# Side-chain replacements in a nanobody against a tetratricopeptide repeat protein

The target is a tetratricopeptide repeat protein from Nostocales.

Target sequence: MRAKTLFQEVIQKAENINWHRVINSAQNWLADIAIEQGERHEAQQLITKGLTVAESSNNKRRLARYQRSFARWEKQWGSIESARHYATKAMNGFNLLGMLRDAEEMKWFLDALG

Starting nanobody, numbered sequentially along the chain: QVQLQESGGGLVQAGGSLRLSCAASGNTASADFMGWYRQAPGKERELVAGIVDFEPLIYADSVKGRFTISRDNAKNTVYLQMNSLKPEDTAVYYCAVFEFTFRPGLEIIGYWGQGTQVTVSS

In silico complex, binder last:
């Protein structure tokens, strides 16, 4: 099924509304896509901006999502220590928010780091 | 795991109203998107309305001002209120929930209902 394509349509329509909460959430999705595509610099820029905005707005859901993205970025291009740090923060945030599948994903991510 | 069940479709005259419901079972806290798509015969499935990050945000241009999406978190149910219906709104309407997951790499997990037929006669 074309879930990725249909999801990208959601992102496009959100940009047309120019709603900053939607744009911030959509950029996390773009960061995850950039990581998958090997776009190190683009992913880093999206994650750094997203973390700053999520922290300043106290948006715990988006903060946890960007911390997960940063953990993945750090595992691929940065340091394992930093990846562990941010994955742990993301996991804790997901648990507090009731996002249990996301928290379990981070547990598996952490286990794989050794 | 999320399972979706649509209801509320049917036959209605142009200018009429319908309210679609999508009852979700399972944990939807991880959802990045909850919303409605539609597919008319011979056409591609298209976005109708969606809620991003628990906010009603997005409508197709063709339904703006006529359709309203809303969510009842206590009932884990998403609604599509459809007013001023036109024959071109005739389609199978699908409820959708999308989640990103990064295990063992980036995936988009899509959950879909079976669809509910909406037929608007002139």
């Amino acid at each position: 099924m074309r879930a990725k394509t249909l999801f990208q349509e959601v992102i496009q329509k959100a940009e047309n509304i120019n709603w900053h909460r939607v744009i911030n959430s959509a950029q996390n999705w773009l960061a995850d896509i950039a990581i998958e595509q090997g776009e190190r610099h683009e992913a880093q820029q999206l994650i750094t901006k997203g973390l700053t905005v999520a922290e300043s707005s106290n948006n715990k859901r988006r903060l946890a999502r960007y911390q997960r993205s940063f953990a993945r970025w750090e595992k691929q291009w940065g340091s394992i220590e930093s990846a562990r740090h941010y994955a742990t923060k993301a996991m804790n945030g997901f648990n507090l928010l009731g996002m249990l599948r996301d928290a379990e994903e981070m547990k598996w991510f952490l286990d794989a780091l050794g | 795991q999320v399972q979706l069940q649509e209801s509320g479709g049917g036959l209605v005259q142009a200018g009429g109203s319908l309210r679609l419901s999508c009852a979700a079972s399972g944990n939807t806290a991880s959802a990045d998107f909850m919303g409605w798509y539609r597919q008319a015969p011979g056409k591609e499935r298209e976005l109708v309305a969606g809620i991003v990050d628990f906010e009603p945000l997005i409508y197709a241009d063709s339904v703006k001002g006529r359709f309203t999406i809303s969510r009842d978190n206590a009932k884990n149910t998403v609604y599509l209120q459809m007013n001023s219906l036109k024959p071109e709104d005739t389609a199978v309407y699908y409820c959708a929930v999308f989640e990103f997951t990064f295990r063992p790499g980036l995936e988009i997990i899509g959950y879909w209902g079976q669809g509910t037929q909406v037929t608007v006669s002139s």

Every structure and binding effect here is computed, not measured.

## G110D

Replacing glycine with aspartate in CDR3, G110D, is expected to help. The starting nanobody cannot be placed reliably on the target, whereas this mutant can. Its D110 makes no consistent contact with the target, so the contacts don't explain the gain. The mutant becomes the working design.

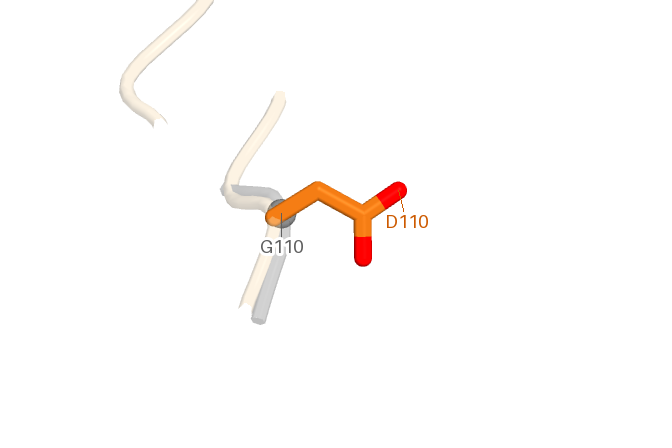
G110D, with the old binder laid onto the new pose, the old side chain gray and the new one orange; target residues, blue in close-ups, are too distant to appear. Throughout, dashed lines are the polar contacts of just the one model drawn; the text follows the consensus of the predictions, so the two can differ.

## A31V and I109Y

A31V in CDR1 with I109Y in CDR3 scores far below the working design. The binder's A31 hydrogen-bonds through backbone to target R61, while its I109 only grazes target R101. The mutant has no dependable docking position. A branched valine might crowd that backbone bond, but the two replacements cannot be separated here.

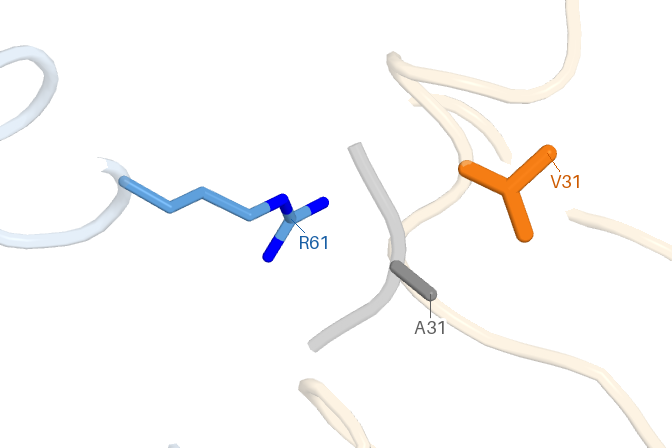
A31V beside target R61.

## F98I and I109Y

Pairing I109Y with another CDR3 replacement, F98I, is predicted to be harmful. The binder's F98 rests against target I17 and W19, a hydrophobic patch well suited to a flat aromatic ring. Isoleucine may cover it less well, although the mutant's placement is uncertain and the tyrosine could contribute. Neither replacement is kept.

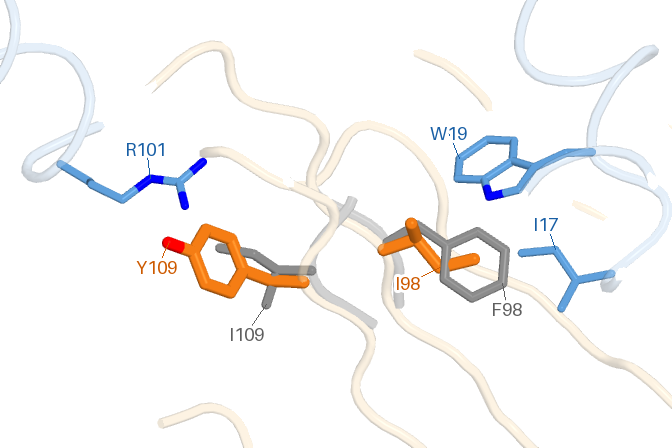
F98I and I109Y laid onto the earlier pose, with target I17, W19 and R101.

## A31L, E55S, I58V and F102Y

The mutant carrying A31L, E55S, I58V and F102Y is far inferior by the score. All four original residues touch the target. A31 has its backbone bond to target R61, and in CDR2, E55 hydrogen-bonds to target N59 and forms a salt bridge with target R62, while I58 leans on target V22. In CDR3, F102 lies against target L6, D32, E36 and R72.

Serine cannot supply the salt bridge, which is one plausible cost. With no trustworthy model of this complex, however, no single replacement can take the blame.

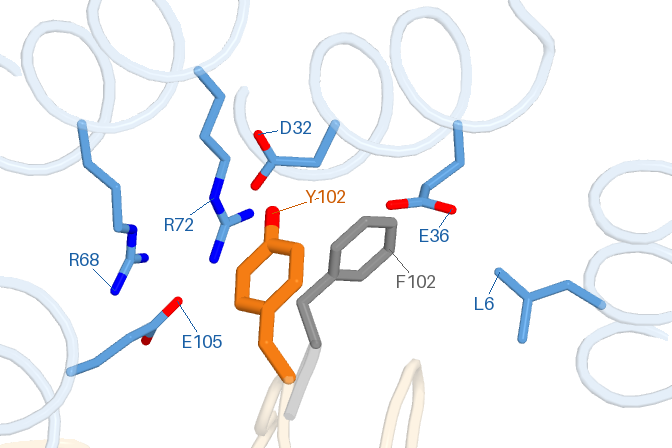
F102Y laid onto the earlier pose, among target L6, D32, E36, R68, R72 and E105.

## F54G and E55D

Together, F54G and E55D in CDR2 are expected to hurt. The binder's F54 lies against target R61, next to the bonds from its E55 to target N59 and R62. Glycine removes the ring and loosens the backbone, while aspartate keeps the charge but shortens its reach. Either could matter, and the mutant settles into no clear pose that would tell them apart.

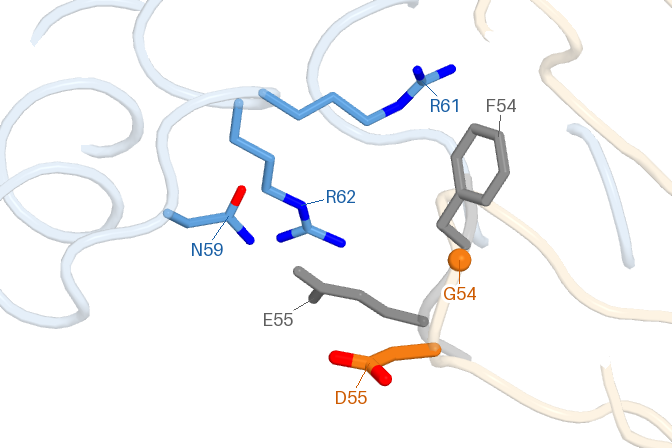
F54G and E55D laid onto the earlier pose, with target N59, R61 and R62.

## R103G

With R103G alone in CDR3, the nanobody is predicted to bind worse. The arginine lies against target W108, and without it the docking becomes uncertain. Arginine's long chain and flat charged tip both suit an aromatic face, so lost packing is a reasonable explanation, as is extra loop flexibility. The working design still carries only G110D.

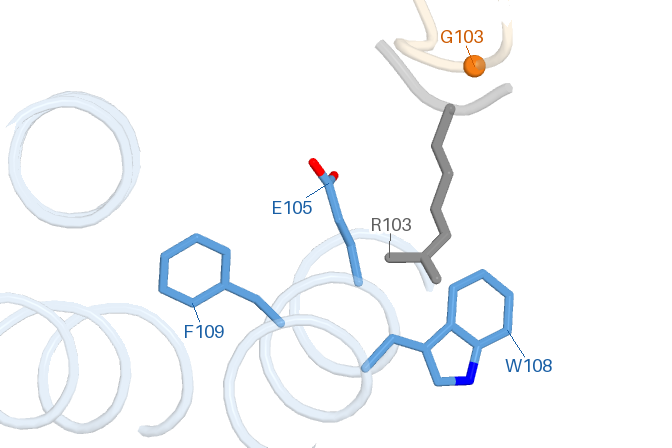
R103G laid onto the earlier pose, near target E105, W108 and F109.

## A29K and P56E

A29K in CDR1 plus P56E in CDR2 scores above the working design. Binder position 29 keeps its backbone hydrogen bond to target R61, while its packing moves from target M99 to G98. The binder's P56 only brushes target R62, whereas E56 sits against target S25. An acid may suit this arginine-rich neighbourhood, though either replacement could be responsible. Both are carried forward.

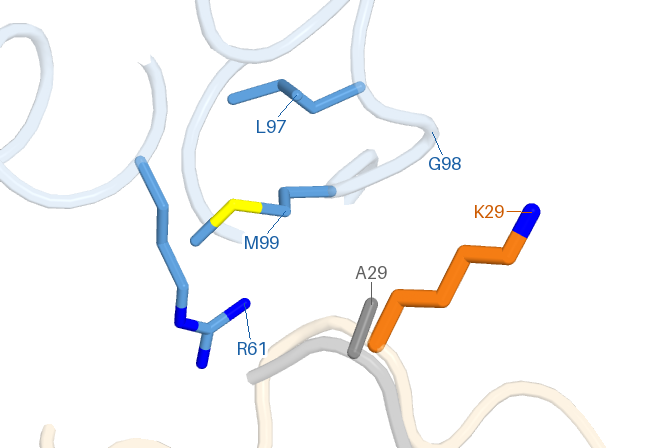
A29K with target R61, L97, G98 and M99.

## F100Y

F100Y in CDR3 is predicted to be harmless, with no clear benefit. The phenylalanine contacts target I23 and W29. Tyrosine keeps W29, trades I23 for packing and a hydrogen bond with target D32, and adds a backbone bond to target R101. Elsewhere, binder F102 gains a backbone bond to target E105, and binder L106 reaches target E36. Added contacts evidently need not improve a prediction, and the working design stays as it is.

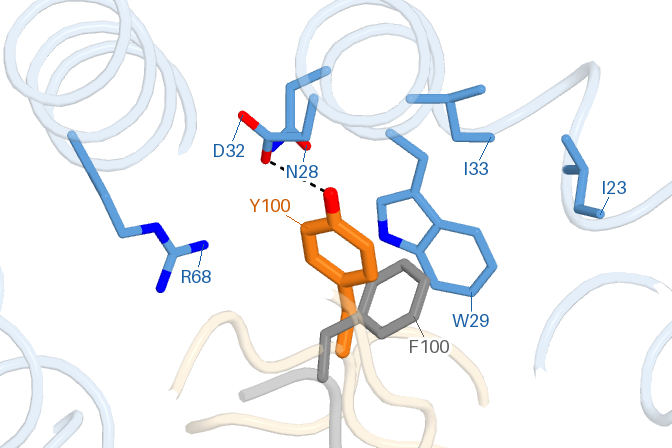
F100Y among target I23, N28, W29, D32, I33 and R68.

## Y59F, F100Y, T101G and R103W

Combining Y59F in CDR2 with F100Y, T101G and R103W in CDR3 gives a mutant that is superior by the score. Binder position 59 retains its backbone bond to target R21. Y100 again bonds to target D32 and R101, and lies against target W29 and R68. T101 has no stable partner, and G101 only skims target R2, R101 and E105. Where R103 meets just target W108, W103 also covers target F109 and A112.

The pose shifts as well. Binder F102 gains target R68, M106 and a backbone bond to E105, while binder D32 loses its bond to target W29 and binder V52 leaves target S25 and A26. Tryptophan's broader hydrophobic coverage is an attractive explanation, but it is not tested alone. All four replacements enter the working design.

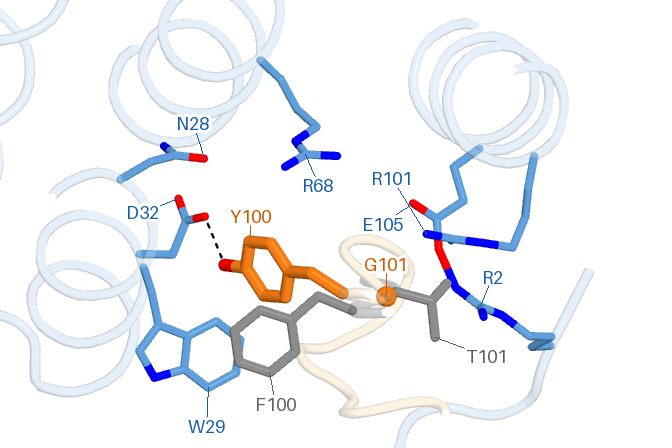
F100Y and T101G with target R2, N28, W29, D32, R68, R101 and E105.

## I109Y

On its own, I109Y scores about level with the working design. Either side chain rests on target R101, and the mutant adds contacts from framework L47 to target V22 and from binder D110 to target K13. This tolerance suggests that A31V and F98I drive the losses in the earlier pairings, although the background has since changed. I109 is retained.

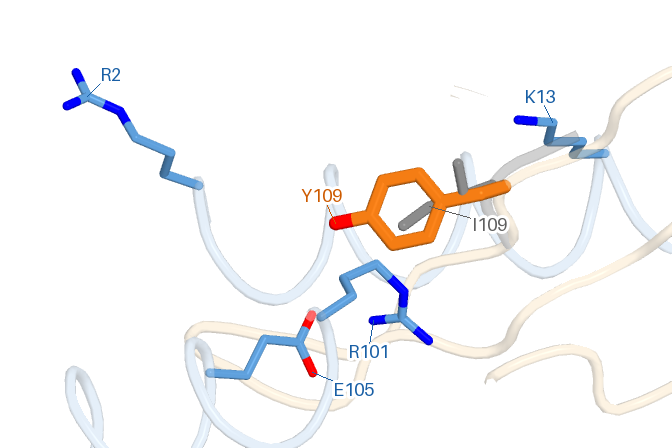
I109Y near target R2, K13, R101 and E105.

## F33L and I109V

The nanobody with F33L in CDR1 and I109V in CDR3 is predicted to bind far worse. Its original F33 presses on target V22 and its I109 on target R101, while the mutant cannot be docked with confidence. Both replacements stay hydrophobic but are smaller, so size or shape probably matters at one or both sites.

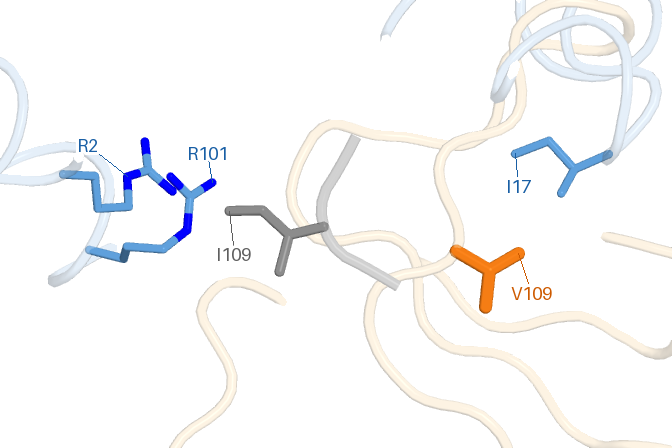
I109V laid onto the earlier pose, with target R2, I17 and R101.

## S30F and D32Y

Two aromatic replacements in CDR1, S30F and D32Y, are expected to hurt badly. Binder S30 hydrogen-bonds to target D102, and binder D32 forms a salt bridge with target R65. Phenylalanine lacks the hydroxyl, tyrosine lacks the charge, and both need more room. That may be why no reliable complex emerges, though their separate costs are unknown.

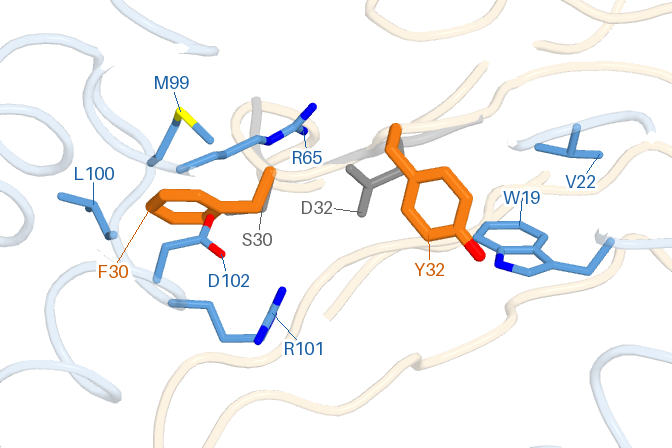
S30F and D32Y laid onto the earlier pose, with target residues including W19, R65 and D102.

## E56D

Shortening a CDR2 acid with E56D is predicted to be neutral. In the working design, E56 now hydrogen-bonds to target S25 and makes a salt bridge with target R62. Aspartate keeps only the salt bridge, suggesting that the bond to S25 is dispensable. The glutamate stays.

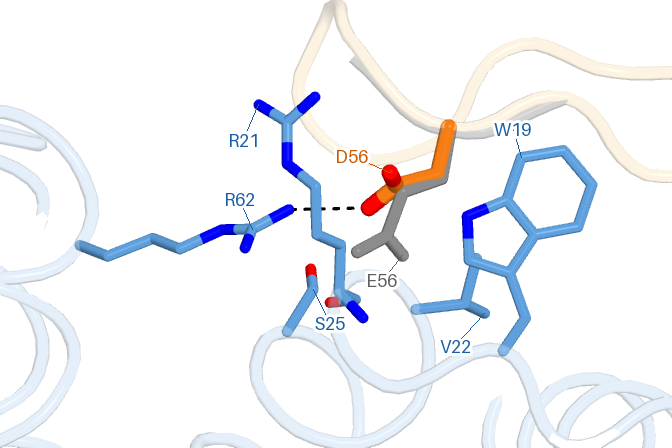
E56D, with the old binder laid onto the new pose, near target W19, R21, V22, S25 and R62.

## V52I and E99N

V52I in CDR2 with E99N in CDR3 is inferior by the score. Binder position 52 touches target V22 either way, while N99 stays against target R101 but loses the glutamate's salt bridge. Binder Y100 also stops packing against target D32, although binder F102 and L106 gain packing with target E105 and W29, respectively. The missing charge is a likely cause, but V52I cannot be cleared.

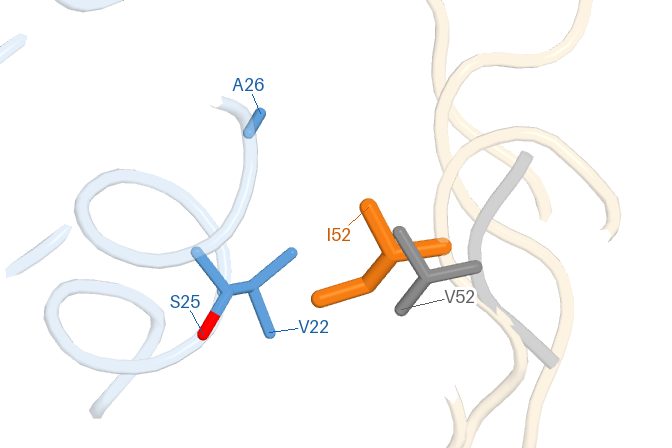
V52I beside target V22, S25 and A26.

## F54Q and L106I

F54Q in CDR2 and L106I in CDR3 are jointly predicted to be helpful. Glutamine preserves the contact with target R61, so that contact does not require a ring. I106 keeps the leucine's partners, target D32, I33 and E36, and adds target F7. Binder L47 also picks up target V22, and binder V52 gains target I23 and N24. The pair may let the nanobody seat more snugly, and both join the working design.

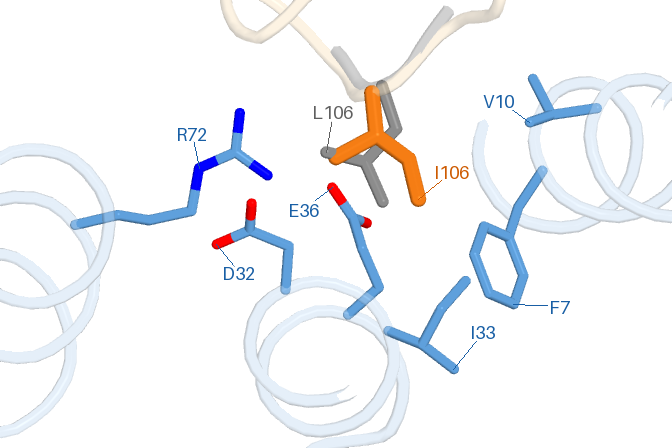
L106I among target F7, V10, D32, I33, E36 and R72.

## E99H

The single CDR3 replacement E99H scores far below the working design. Histidine still touches target R101 and hydrogen-bonds to it, but, being mostly neutral, does not reproduce the salt bridge. The new contacts of binder L47 and V52 disappear, while binder D32 gains one with target W19's fellow tryptophan, W29. Taken with the E99N mutant, this points to a need for negative charge at position 99.

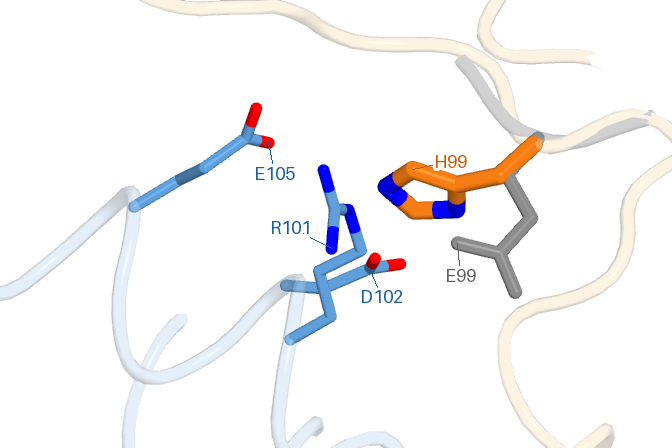
E99H, with the old binder laid onto the new pose, beside target R101, D102 and E105.

## W103V

W103V in CDR3 is predicted to be very harmful. The tryptophan spans target K75, W108, F109 and A112, whereas the valine mutant has no well-defined placement. Valine is hydrophobic but probably too short to cover this patch. That reading also fits the earlier loss when a long arginine gives way to glycine.

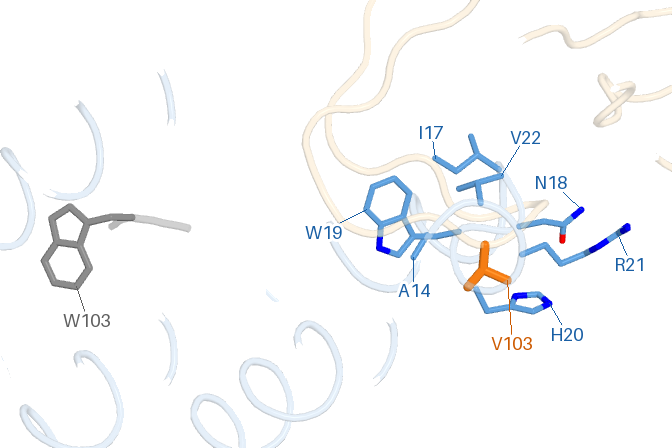
W103V laid onto the earlier pose, with target residues including A14, I17, W19 and V22.

## The resulting design and what the target favors

The best design overall is the one reached with F54Q and L106I, which also carries A29K, P56E, Y59F, F100Y, T101G, R103W and G110D. It is predicted to bind far better than the starting nanobody, and its interface is modelled with confidence.

Final sequence: QVQLQESGGGLVQAGGSLRLSCAASGNTKSADFMGWYRQAPGKERELVAGIVDQEELIFADSVKGRFTISRDNAKNTVYLQMNSLKPEDTAVYYCAVFEYGFWPGIEIIDYWGQGTQVTVSS

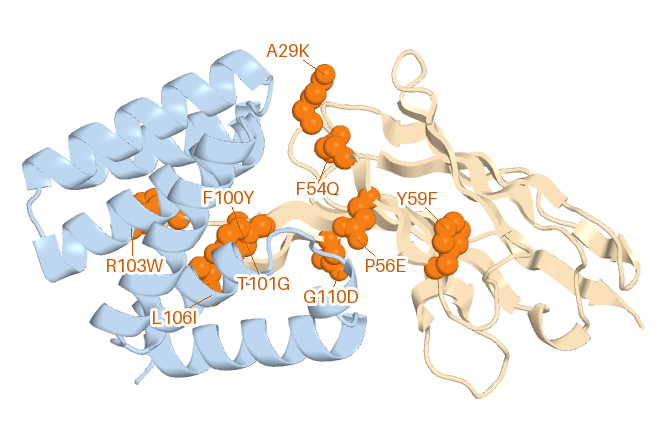
The whole final complex, with the target pale blue, the binder pale orange and side chains that differ from the start as orange spheres.

The predictions favor a CDR3 that lays large hydrophobic side chains across the target's helices. The clearest case is binder W103, over target W108, F109 and A112. The model also places binder F98 on target I17 and W19, F102 on target R68, R72, M106 and F109, and I106 on target F7 and I33. Binder Y100 fits against target W29 and D32, though phenylalanine does about as well when compared directly. Outside CDR3, binder F33, L47, V52 and I58 gather around target V22.

They also favor acids facing the target's basic residues, with the strongest evidence for binder E99 against target R101. In the final model, binder D32 pairs with target R65, D53 with target R61, R62 and R65, and D110 with target K13. Small residues appear to suit binder positions 30 and 31, which hydrogen-bond to target D102 and R61, while position 56 accepts either acid and position 109 tolerates tyrosine.

On the binder, the predictions argue against a small side chain at 103 or a neutral one at 99. Less certainly, because those replacements come in combinations, they also disfavor adding bulk at 30 to 32 and giving up the aromatic rings at 33 and 98.